# Edits to a minibinder against GatE

The target is glutamyl-tRNA(Gln) amidotransferase subunit E (GatE) from environmental samples, possibly a single domain of it.

Target sequence: MKIKNSPNFVASILCSSITNLERKGLDAMLLKPEHIIESFELLASGKIPKESLEIIFESIMSGKSENVSIAMQSTDVSSMDEAELNRILDKIIQNNMDLVKERGEHAVVTLMGIAMKEVRGKASGKMVNDLLRKKVSEL

Starting binder sequence: SPEEIDRELERQAEEKAREMAEMSPEERERLLKAYPRRIRRYARDPEVEARLVHRLRLAKDVLNTLFDDQ

Modelled complex:
Amino acid sequence: MKIKNSPNFVASILCSSITNLERKGLDAMLLKPEHIIESFELLASGKIPKESLEIIFESIMSGKSENVSIAMQSTDVSSMDEAELNRILDKIIQNNMDLVKERGEHAVVTLMGIAMKEVRGKASGKMVNDLLRKKVSEL
Amino acid sequence: SPEEIDRELERQAEEKAREMAEMSPEERERLLKAYPRRIRRYARDPEVEARLVHRLRLAKDVLNTLFDDQ
């Protein structure tokens, strides 16, 4: 899935992410334009989800990674295949079927917590939520 | 206090970086040329000035490259 970049979207992410990371004590002087440009190009081509941007920037601003390629390798942030995501979500639902039978669609709140821990950085929260709601509704 | 001044300078820099989304490349460059003088009036530490200028330069370069590089 490809994400369209816009000037307002890019500016918003830059400002929020860099500010958050500086508050953790990280050094924004280590972040260069090429790091940011490449990250947004990966987002636009569907190779990483939006949630990976701050993770990549954090790895670079902490000095752990010299560039985006190394940051991606060390943090394993590439987008998860939809088939793999579906397999993970089916397993989570199966392991929690009693909760789903008891609460119906209200179970999704609990399932989201479990799922996001397992797929963090590899799939968007919106995509996971949408798939979980669909799968629960089909039961 | 000096900490309150630094926080306000940081807030203003973030606001200007966000505003760059709606600027032309020429407007972004004009802002960036004027910015060190504004910060120097208030910042006591050259590192604060350098860090805030860096934030604005990042925004300018990224936005120019992604959206205005023809």

All structures and effects on binding described here are computed predictions, not laboratory measurements.

## A21K, L58Y and F67Y

The variant carrying A21K, L58Y and F67Y is predicted to bind far less well than the starting design. Originally, binder A21 in helix 1 sits against target P7 and N8. In helix 3, L58 meets target K32, P33 and I36, while F67 covers N5, S6, P7 and V10. Each replacement is larger and more polar, which may disrupt these close fits, but the variant has no reliable placement from which to judge.

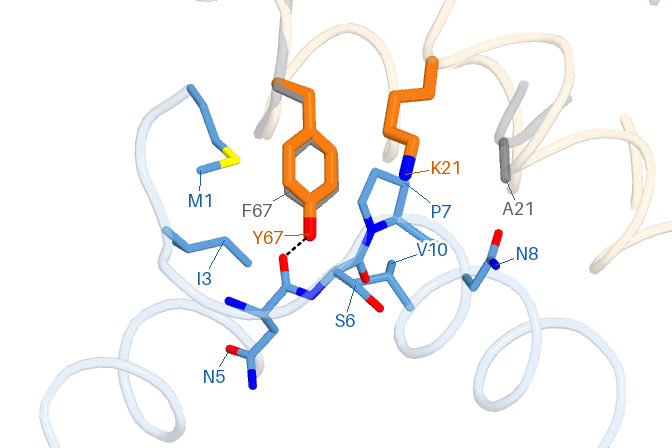
Binder edits F67Y and A21K near target N5, S6, P7, N8 and V10, with old side chains gray, new ones orange and target residues blue. Throughout, dashed lines are the polar contacts of just the one model drawn; some don't hold up in repeat predictions, and the text doesn't count them.

## E22P and T65S

For E22P with T65S, predicted binding is essentially unchanged. Binder position 22 only grazes target N8, as either glutamate or proline, and S65 keeps threonine's contact with target I37. The threonine methyl group therefore seems dispensable, but neither edit is carried forward.

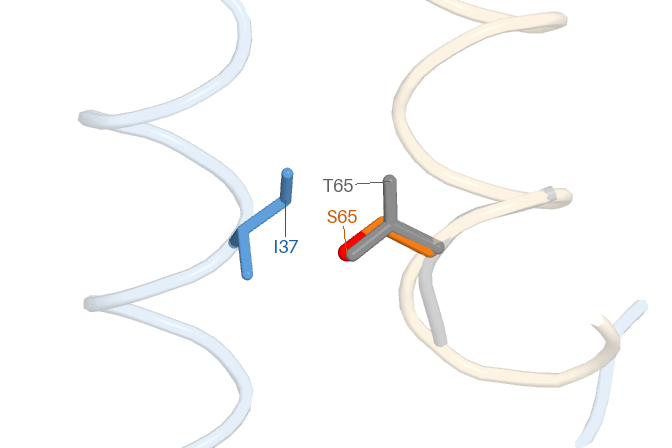
Binder edit T65S beside target I37.

## E22Y, R55V and F67P

The combination E22Y, R55V and F67P is a heavy loser for predicted binding. Binder R55 lies against target I18, hydrogen-bonds to T19 and forms a salt bridge with the target's E22, whereas valine retains only a faint contact with I18. Proline at binder position 67 loses the phenylalanine's hold. These losses probably outweigh the gains, which include a hydrogen bond from binder Y22 to target N8.

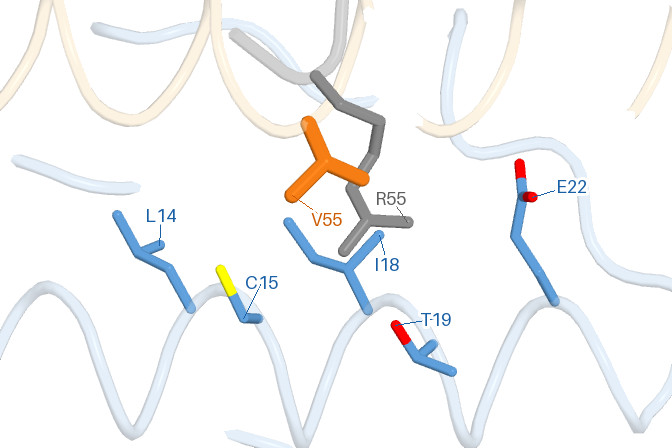
Binder edit R55V near target I18, T19 and E22.

## A21I, H54S and F67I

With A21I, H54S and F67I, the predicted binding outlook is strongly negative. Binder S54 still touches target M29 but lacks histidine's hydrogen bonds to the backbone of A28 and L31. Binder I67 reaches only target P7, and I21 exchanges target N8 for A11. Shorter side chains at 54 and 67 plausibly loosen helix 3, where V62 and L63 also lose contacts.

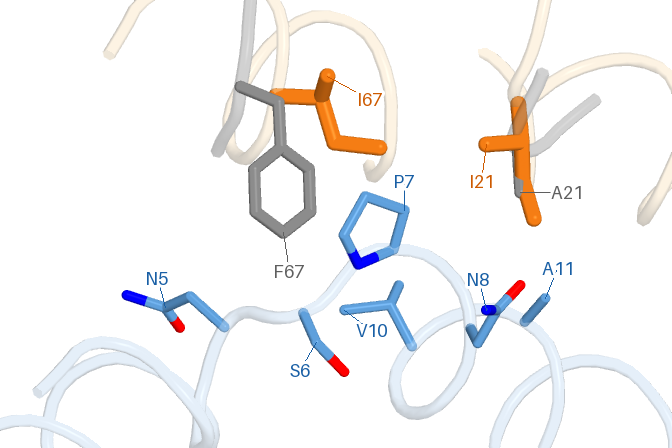
Binder edits F67I and A21I near target N5, S6, P7, N8, V10 and A11.

## E14D, H54Y and D69N

Relative to the starting design, E14D, H54Y and D69N make the predicted interaction stronger. Binder Y54 rests against target A28 and M29 and keeps the hydrogen bond to the L31 backbone, though not the one to A28. In helix 1, D14 preserves the hydrogen bond to target T19 but leaves C15. Binder position 69, in a loop, makes no lasting contact either way. The broader ring at 54 may explain the gain, although its effect is not isolated. All three edits are carried forward.

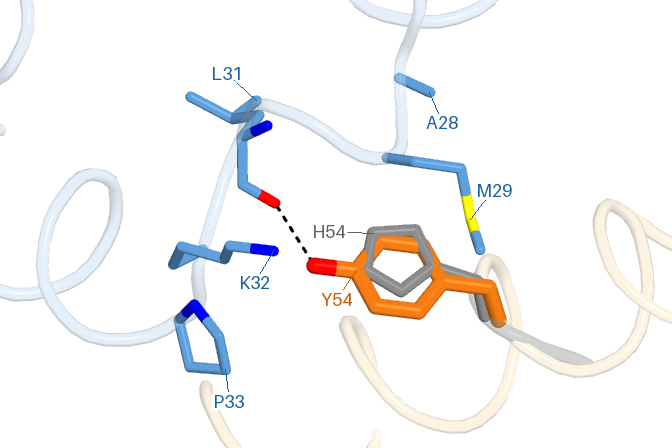
Binder edit H54Y near target A28, M29 and L31.

## L63A and L66K

With L63A and L66K, predicted binding comes out far weaker than for the best design so far. Binder L63 covers target P7 and V10, and L66 covers V10, I37 and F40. Neither replacement stays in contact. Alanine is probably too short, and lysine's charge poorly suited, for this hydrophobic surface.

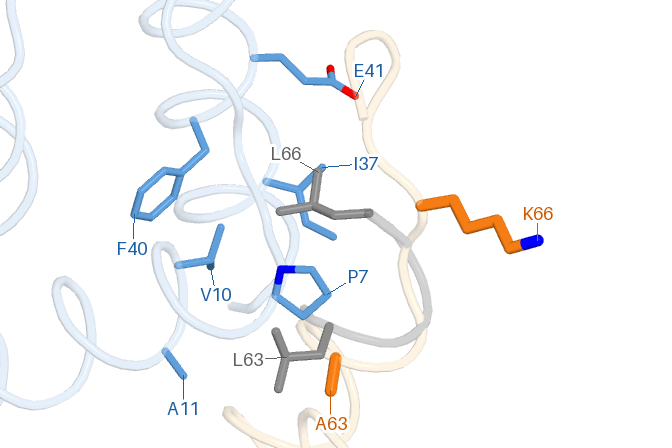
Binder edits L66K and L63A near target P7, V10, I37 and F40.

## A21F, Y54W and V62K

The variant carrying A21F, Y54W and V62K is predicted to fall far short of the best design so far, and it has no dependable bound position. Binder V62 normally nestles among target P33, I36 and I37, where burying a lysine would be costly. The larger side chains at 21 and 54 could also interfere.

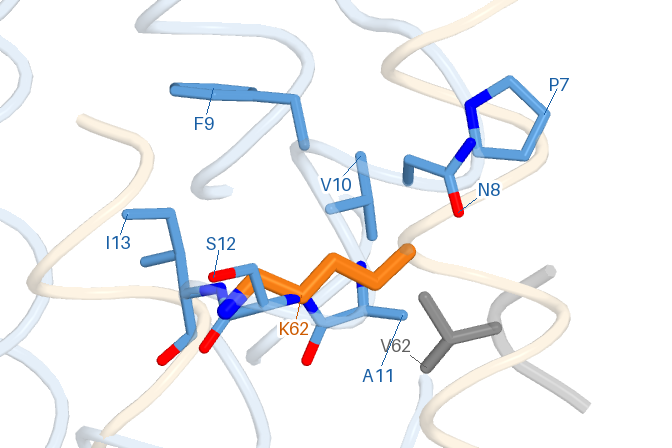
Binder edit V62K, with the variant overlaid on the earlier design's pose and target residues P7 to I13 drawn.

## L58P, L66M and F67V

For L58P, L66M and F67V, predicted binding is greatly weakened, and the arrangement of the complex is uncertain. Proline lacks a backbone hydrogen-bond donor, so it may distort binder helix 3 as well as removing leucine's contacts with target K32, P33 and I36. Valine at 67 also offers much less surface than phenylalanine.

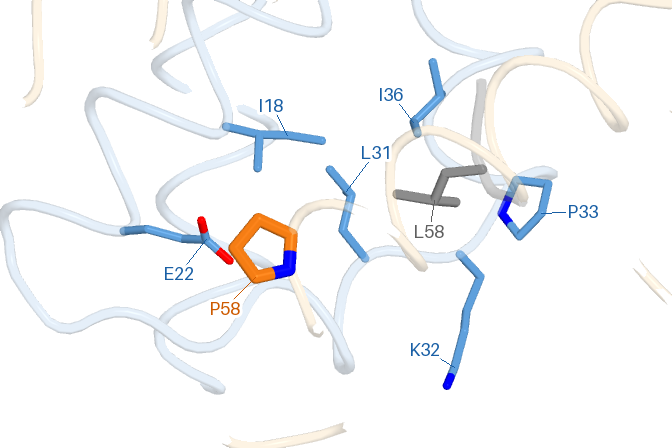
Binder edit L58P near target K32, P33 and I36, with the variant overlaid on the earlier design's pose.

## R18M, R55L and L58W

The set R18M, R55L and L58W loses badly in predicted binding, with no trustworthy placement. In the best design so far, binder R18 hydrogen-bonds to target S16, and R55 engages T19 and E22. Methionine and leucine cannot reproduce these polar interactions, and tryptophan may be too large for the leucine site at 58.

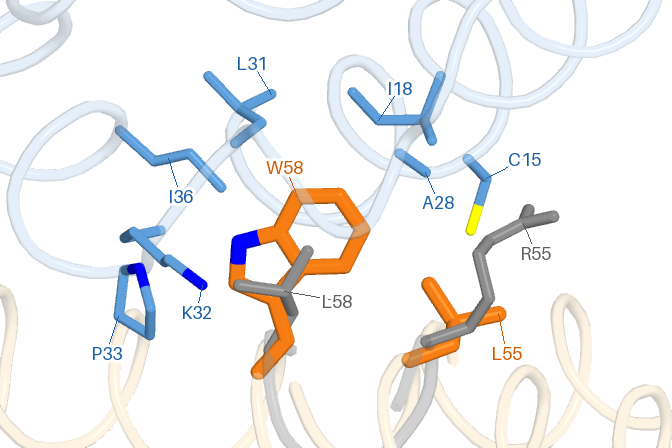
Binder edits L58W and R55L near target I18, K32, P33 and I36.

## R55I, L58F and L66F

For R55I, L58F and L66F, the predicted outlook is sharply negative, again without a settled complex. Isoleucine cannot form the salt bridge with target E22. The phenylalanines keep binder positions 58 and 66 hydrophobic, but their rigid rings may fit less well than leucine, a possibility that cannot be separated from the loss of R55.

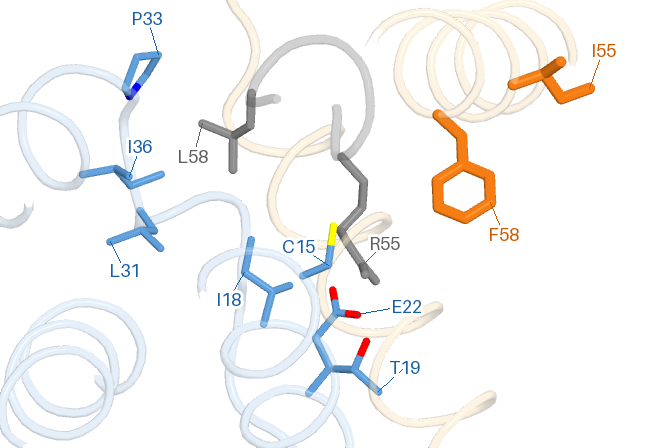
Binder edits L58F and R55I near target I18, T19, E22, P33 and I36, with the variant overlaid on the earlier design's pose.

## E10D and A17I

Relative to the best design so far, E10D and A17I strengthen the predicted interaction. Binder A17 in helix 1 hardly reaches target A11 and C15, whereas isoleucine sits against both, plausibly filling a gap with nonpolar surface. Binder D10 brushes target R23, where E10 has no lasting contact. Elsewhere, binder D14 gains contact with target C15, and binder R51 forms a salt bridge with target E22. The gain belongs to the pair of edits, and both are carried forward.

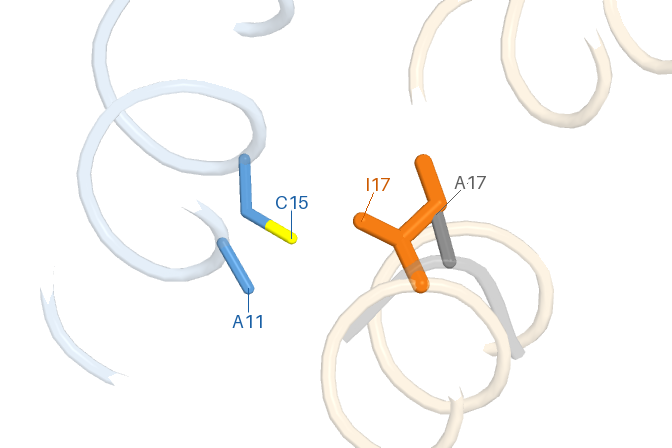
Binder edit A17I beside target A11 and C15.

## R55Y and L58Q

With R55Y and L58Q, predicted binding comes out much weaker, and the binder cannot be placed reliably. Binder R55 now hydrogen-bonds to the target L14 backbone as well as engaging I18, T19 and E22. Tyrosine lacks its positive charge, while glutamine at 58 would bring a polar amide to target P33 and I36. Either could be damaging.

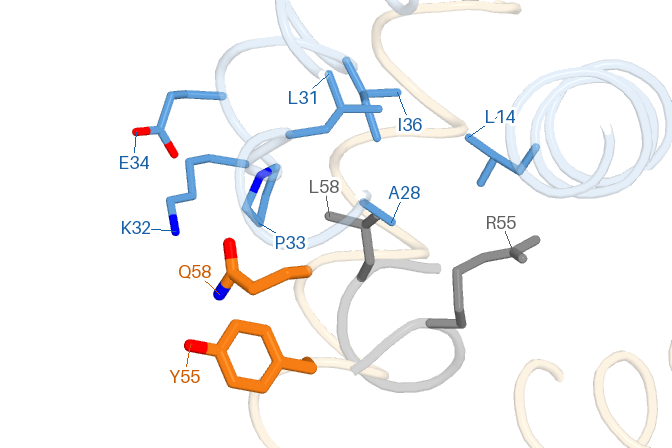
Binder edits R55Y and L58Q near target L14, K32, P33 and I36, with the variant overlaid on the earlier design's pose.

## D14Y and D61L

The variant carrying D14Y and D61L is predicted to bind far less well than the best design so far. Binder Y14 touches target T19 but gives up aspartate's hydrogen bond to it and the contact with C15. Binder L61 meets target P33 just as D61 does. The missing hydrogen bond may contribute, as may the contacts lost between binder Y54 and target A28, and binder L58 and target K32.

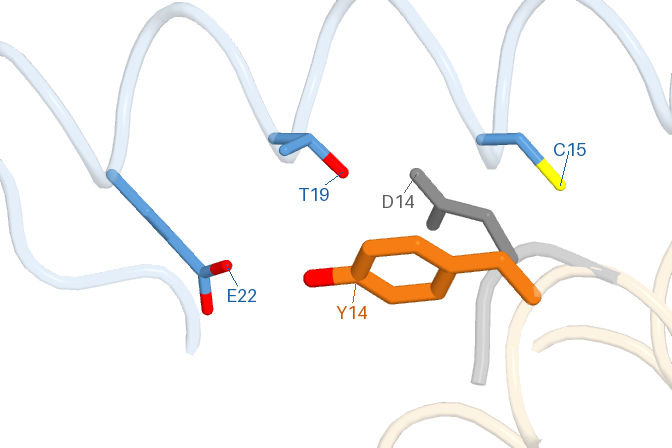
Binder edit D14Y near target C15, T19 and E22.

## R18N and A21S

For R18N with A21S, predicted binding stays about the same. Binder N18 only skims target A11, S12 and C15, loosening arginine's contact with C15. Binder S21 remains against target P7 and N8 and adds a hydrogen bond to N8. The edits may offset each other or may both matter little, and neither is kept.

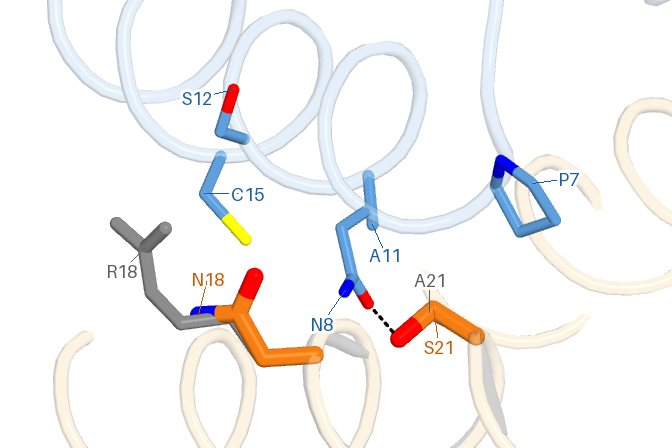
Binder edits A21S and R18N near target P7, N8, A11, S12 and C15.

## R18I, L58Y and V62L

Together, R18I, L58Y and V62L lose heavily in predicted binding. Binder I18 extends its contact to target A11 and S12. Binder Y58 hydrogen-bonds to the target L31 backbone but leaves K32, and L62 leaves P33. The larger helix 3 side chains may unsettle the fit, since the links from binder D14 to target T19 and from binder R51 to target E22 also disappear.

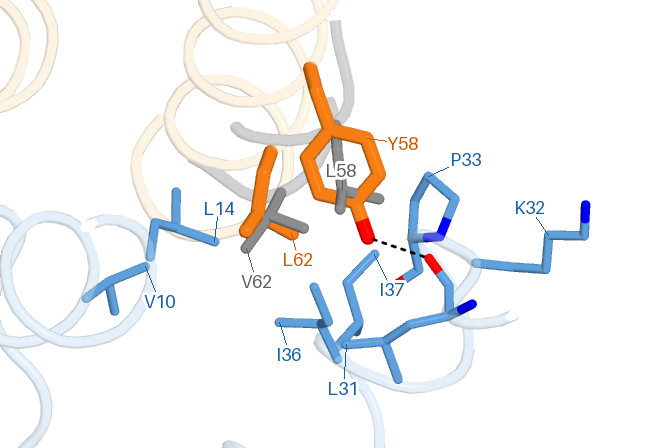
Binder edits V62L and L58Y near target L14, L31, K32, P33, I36 and I37.

## D14S, V62L and L66E

For D14S, V62L and L66E, the predicted outlook is very unfavorable. Binder S14 loses the hydrogen bond to target T19. Binder E66 abandons target V10, I37 and F40 for K2, as might be expected of a charged side chain at a hydrophobic patch. Binder L62 reaches V10 and F40 while leaving P33, which apparently does not compensate.

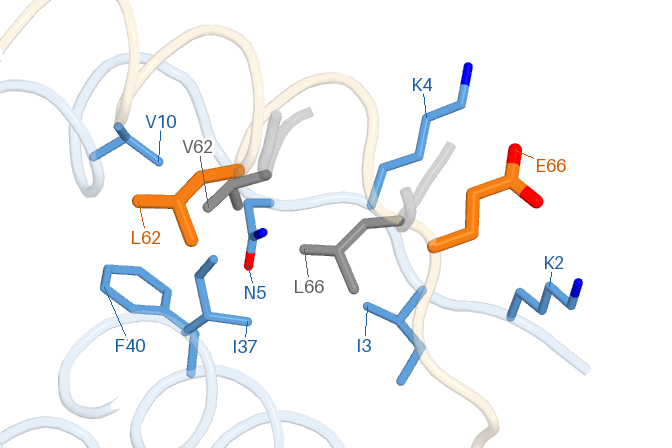
Binder edits V62L and L66E near target K2, V10, I37 and F40, with the old binder overlaid on the new pose.

## D14R, Y54Q and F67L

Relative to the best design so far, D14R, Y54Q and F67L make the predicted interaction far weaker. The binder shifts on the target, and its R14 hydrogen-bonds to target S16 instead of T19. Binder Q54 has only a hydrogen bond to the target A28 backbone, and L67 moves to target K4. Helix 1 contacts at 17, 18 and 21 are also lost, suggesting that the new interactions come at the expense of the overall fit.

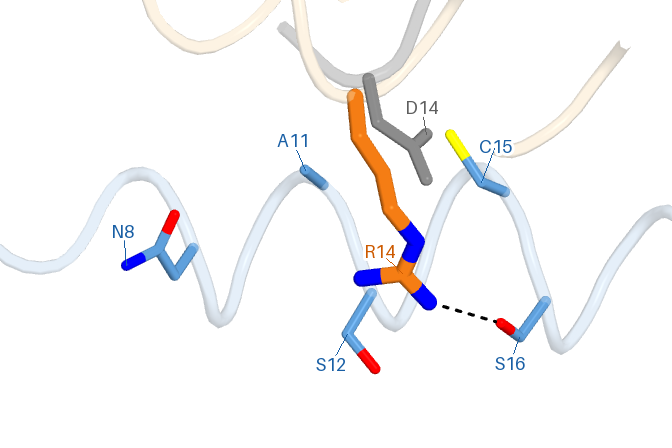
Binder edit D14R near target A11, S12, C15 and S16, with the old binder overlaid on the new pose.

## I17T, V62I and L66P

With I17T, V62I and L66P, predicted binding comes out much weaker. Binder T17 and I62 touch the same target residues as their predecessors, but P66 loses target V10, I37 and F40. Binder F67 takes up I37 and F40 while leaving S6. Proline is the likeliest cause, since it removes a hydrophobic anchor and may disturb the end of helix 3.

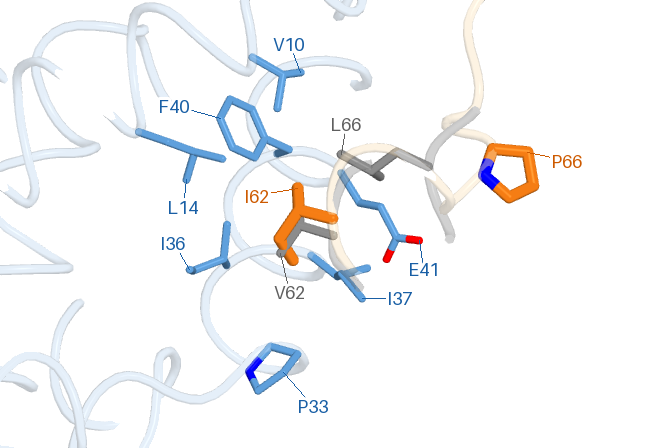
Binder edits V62I and L66P near target V10, L14, P33, I36, I37 and F40.

## D14E, I17A and V53I

The variant carrying D14E, I17A and V53I is predicted to perform far worse than the best design so far. Binder E14 keeps the contacts with target C15 and T19, and position 53 has no lasting target contact as either residue. Binder A17 again hardly reaches target A11 and C15. This supports a role for isoleucine at 17, although the contacts alone do not explain so large a drop.

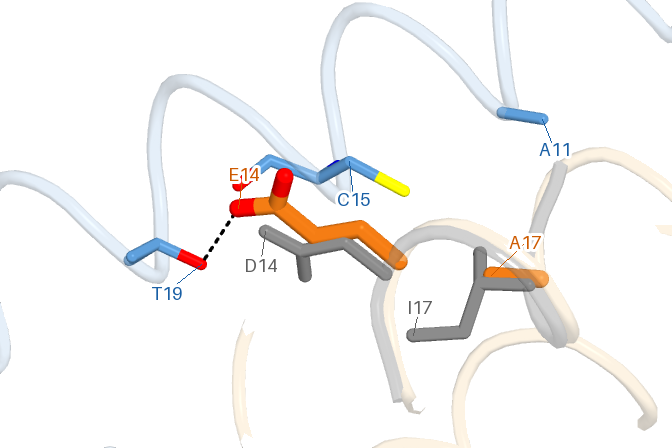
Binder edits D14E and I17A near target A11, C15 and T19.

## The final design and the preferences of GatE

The best design overall carries E10D, E14D, A17I, H54Y and D69N. It is predicted to bind better than the starting design, and its interface is modelled with confidence.

Final binder sequence: SPEEIDRELDRQADEKIREMAEMSPEERERLLKAYPRRIRRYARDPEVEARLVYRLRLAKDVLNTLFDNQ

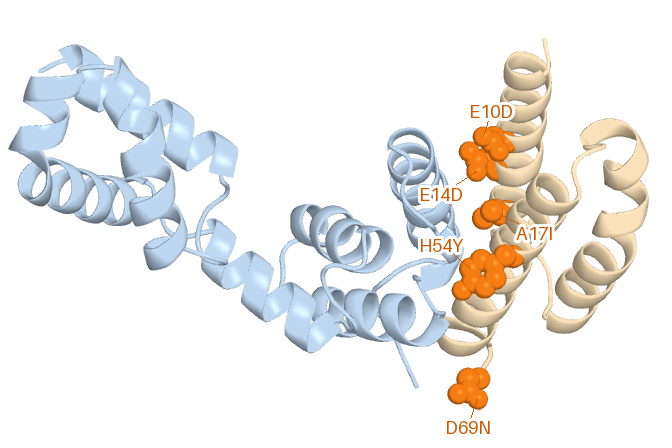
The final complex, with the target pale blue, the binder pale orange and side chains that differ from the start shown as orange spheres.

Because every variant combines edits, preferences at single positions remain inferences. The predictions favor a hydrophobic face on binder helix 3, with L58 and V62 against target P33 and I36, and L63, L66 and F67 covering P7, V10, I37 and F40. Beside this face, they favor tyrosine at 54, against target A28 and M29 and the L31 backbone, and arginine at 55, which bonds to target T19 and joins R51 in pairing with target E22.

On binder helix 1, the predictions favor a short hydrogen-bond acceptor, aspartate, at 14 for target T19, isoleucine at 17 for A11 and C15, and a small residue at 21 beside P7 and N8. Binder positions 18, 22 and 65 appear more tolerant. The predictions disfavor charges or prolines in the hydrophobic face, bulkier residues at 58 and 62, smaller ones at 63 and 67, and the loss of arginine at 55.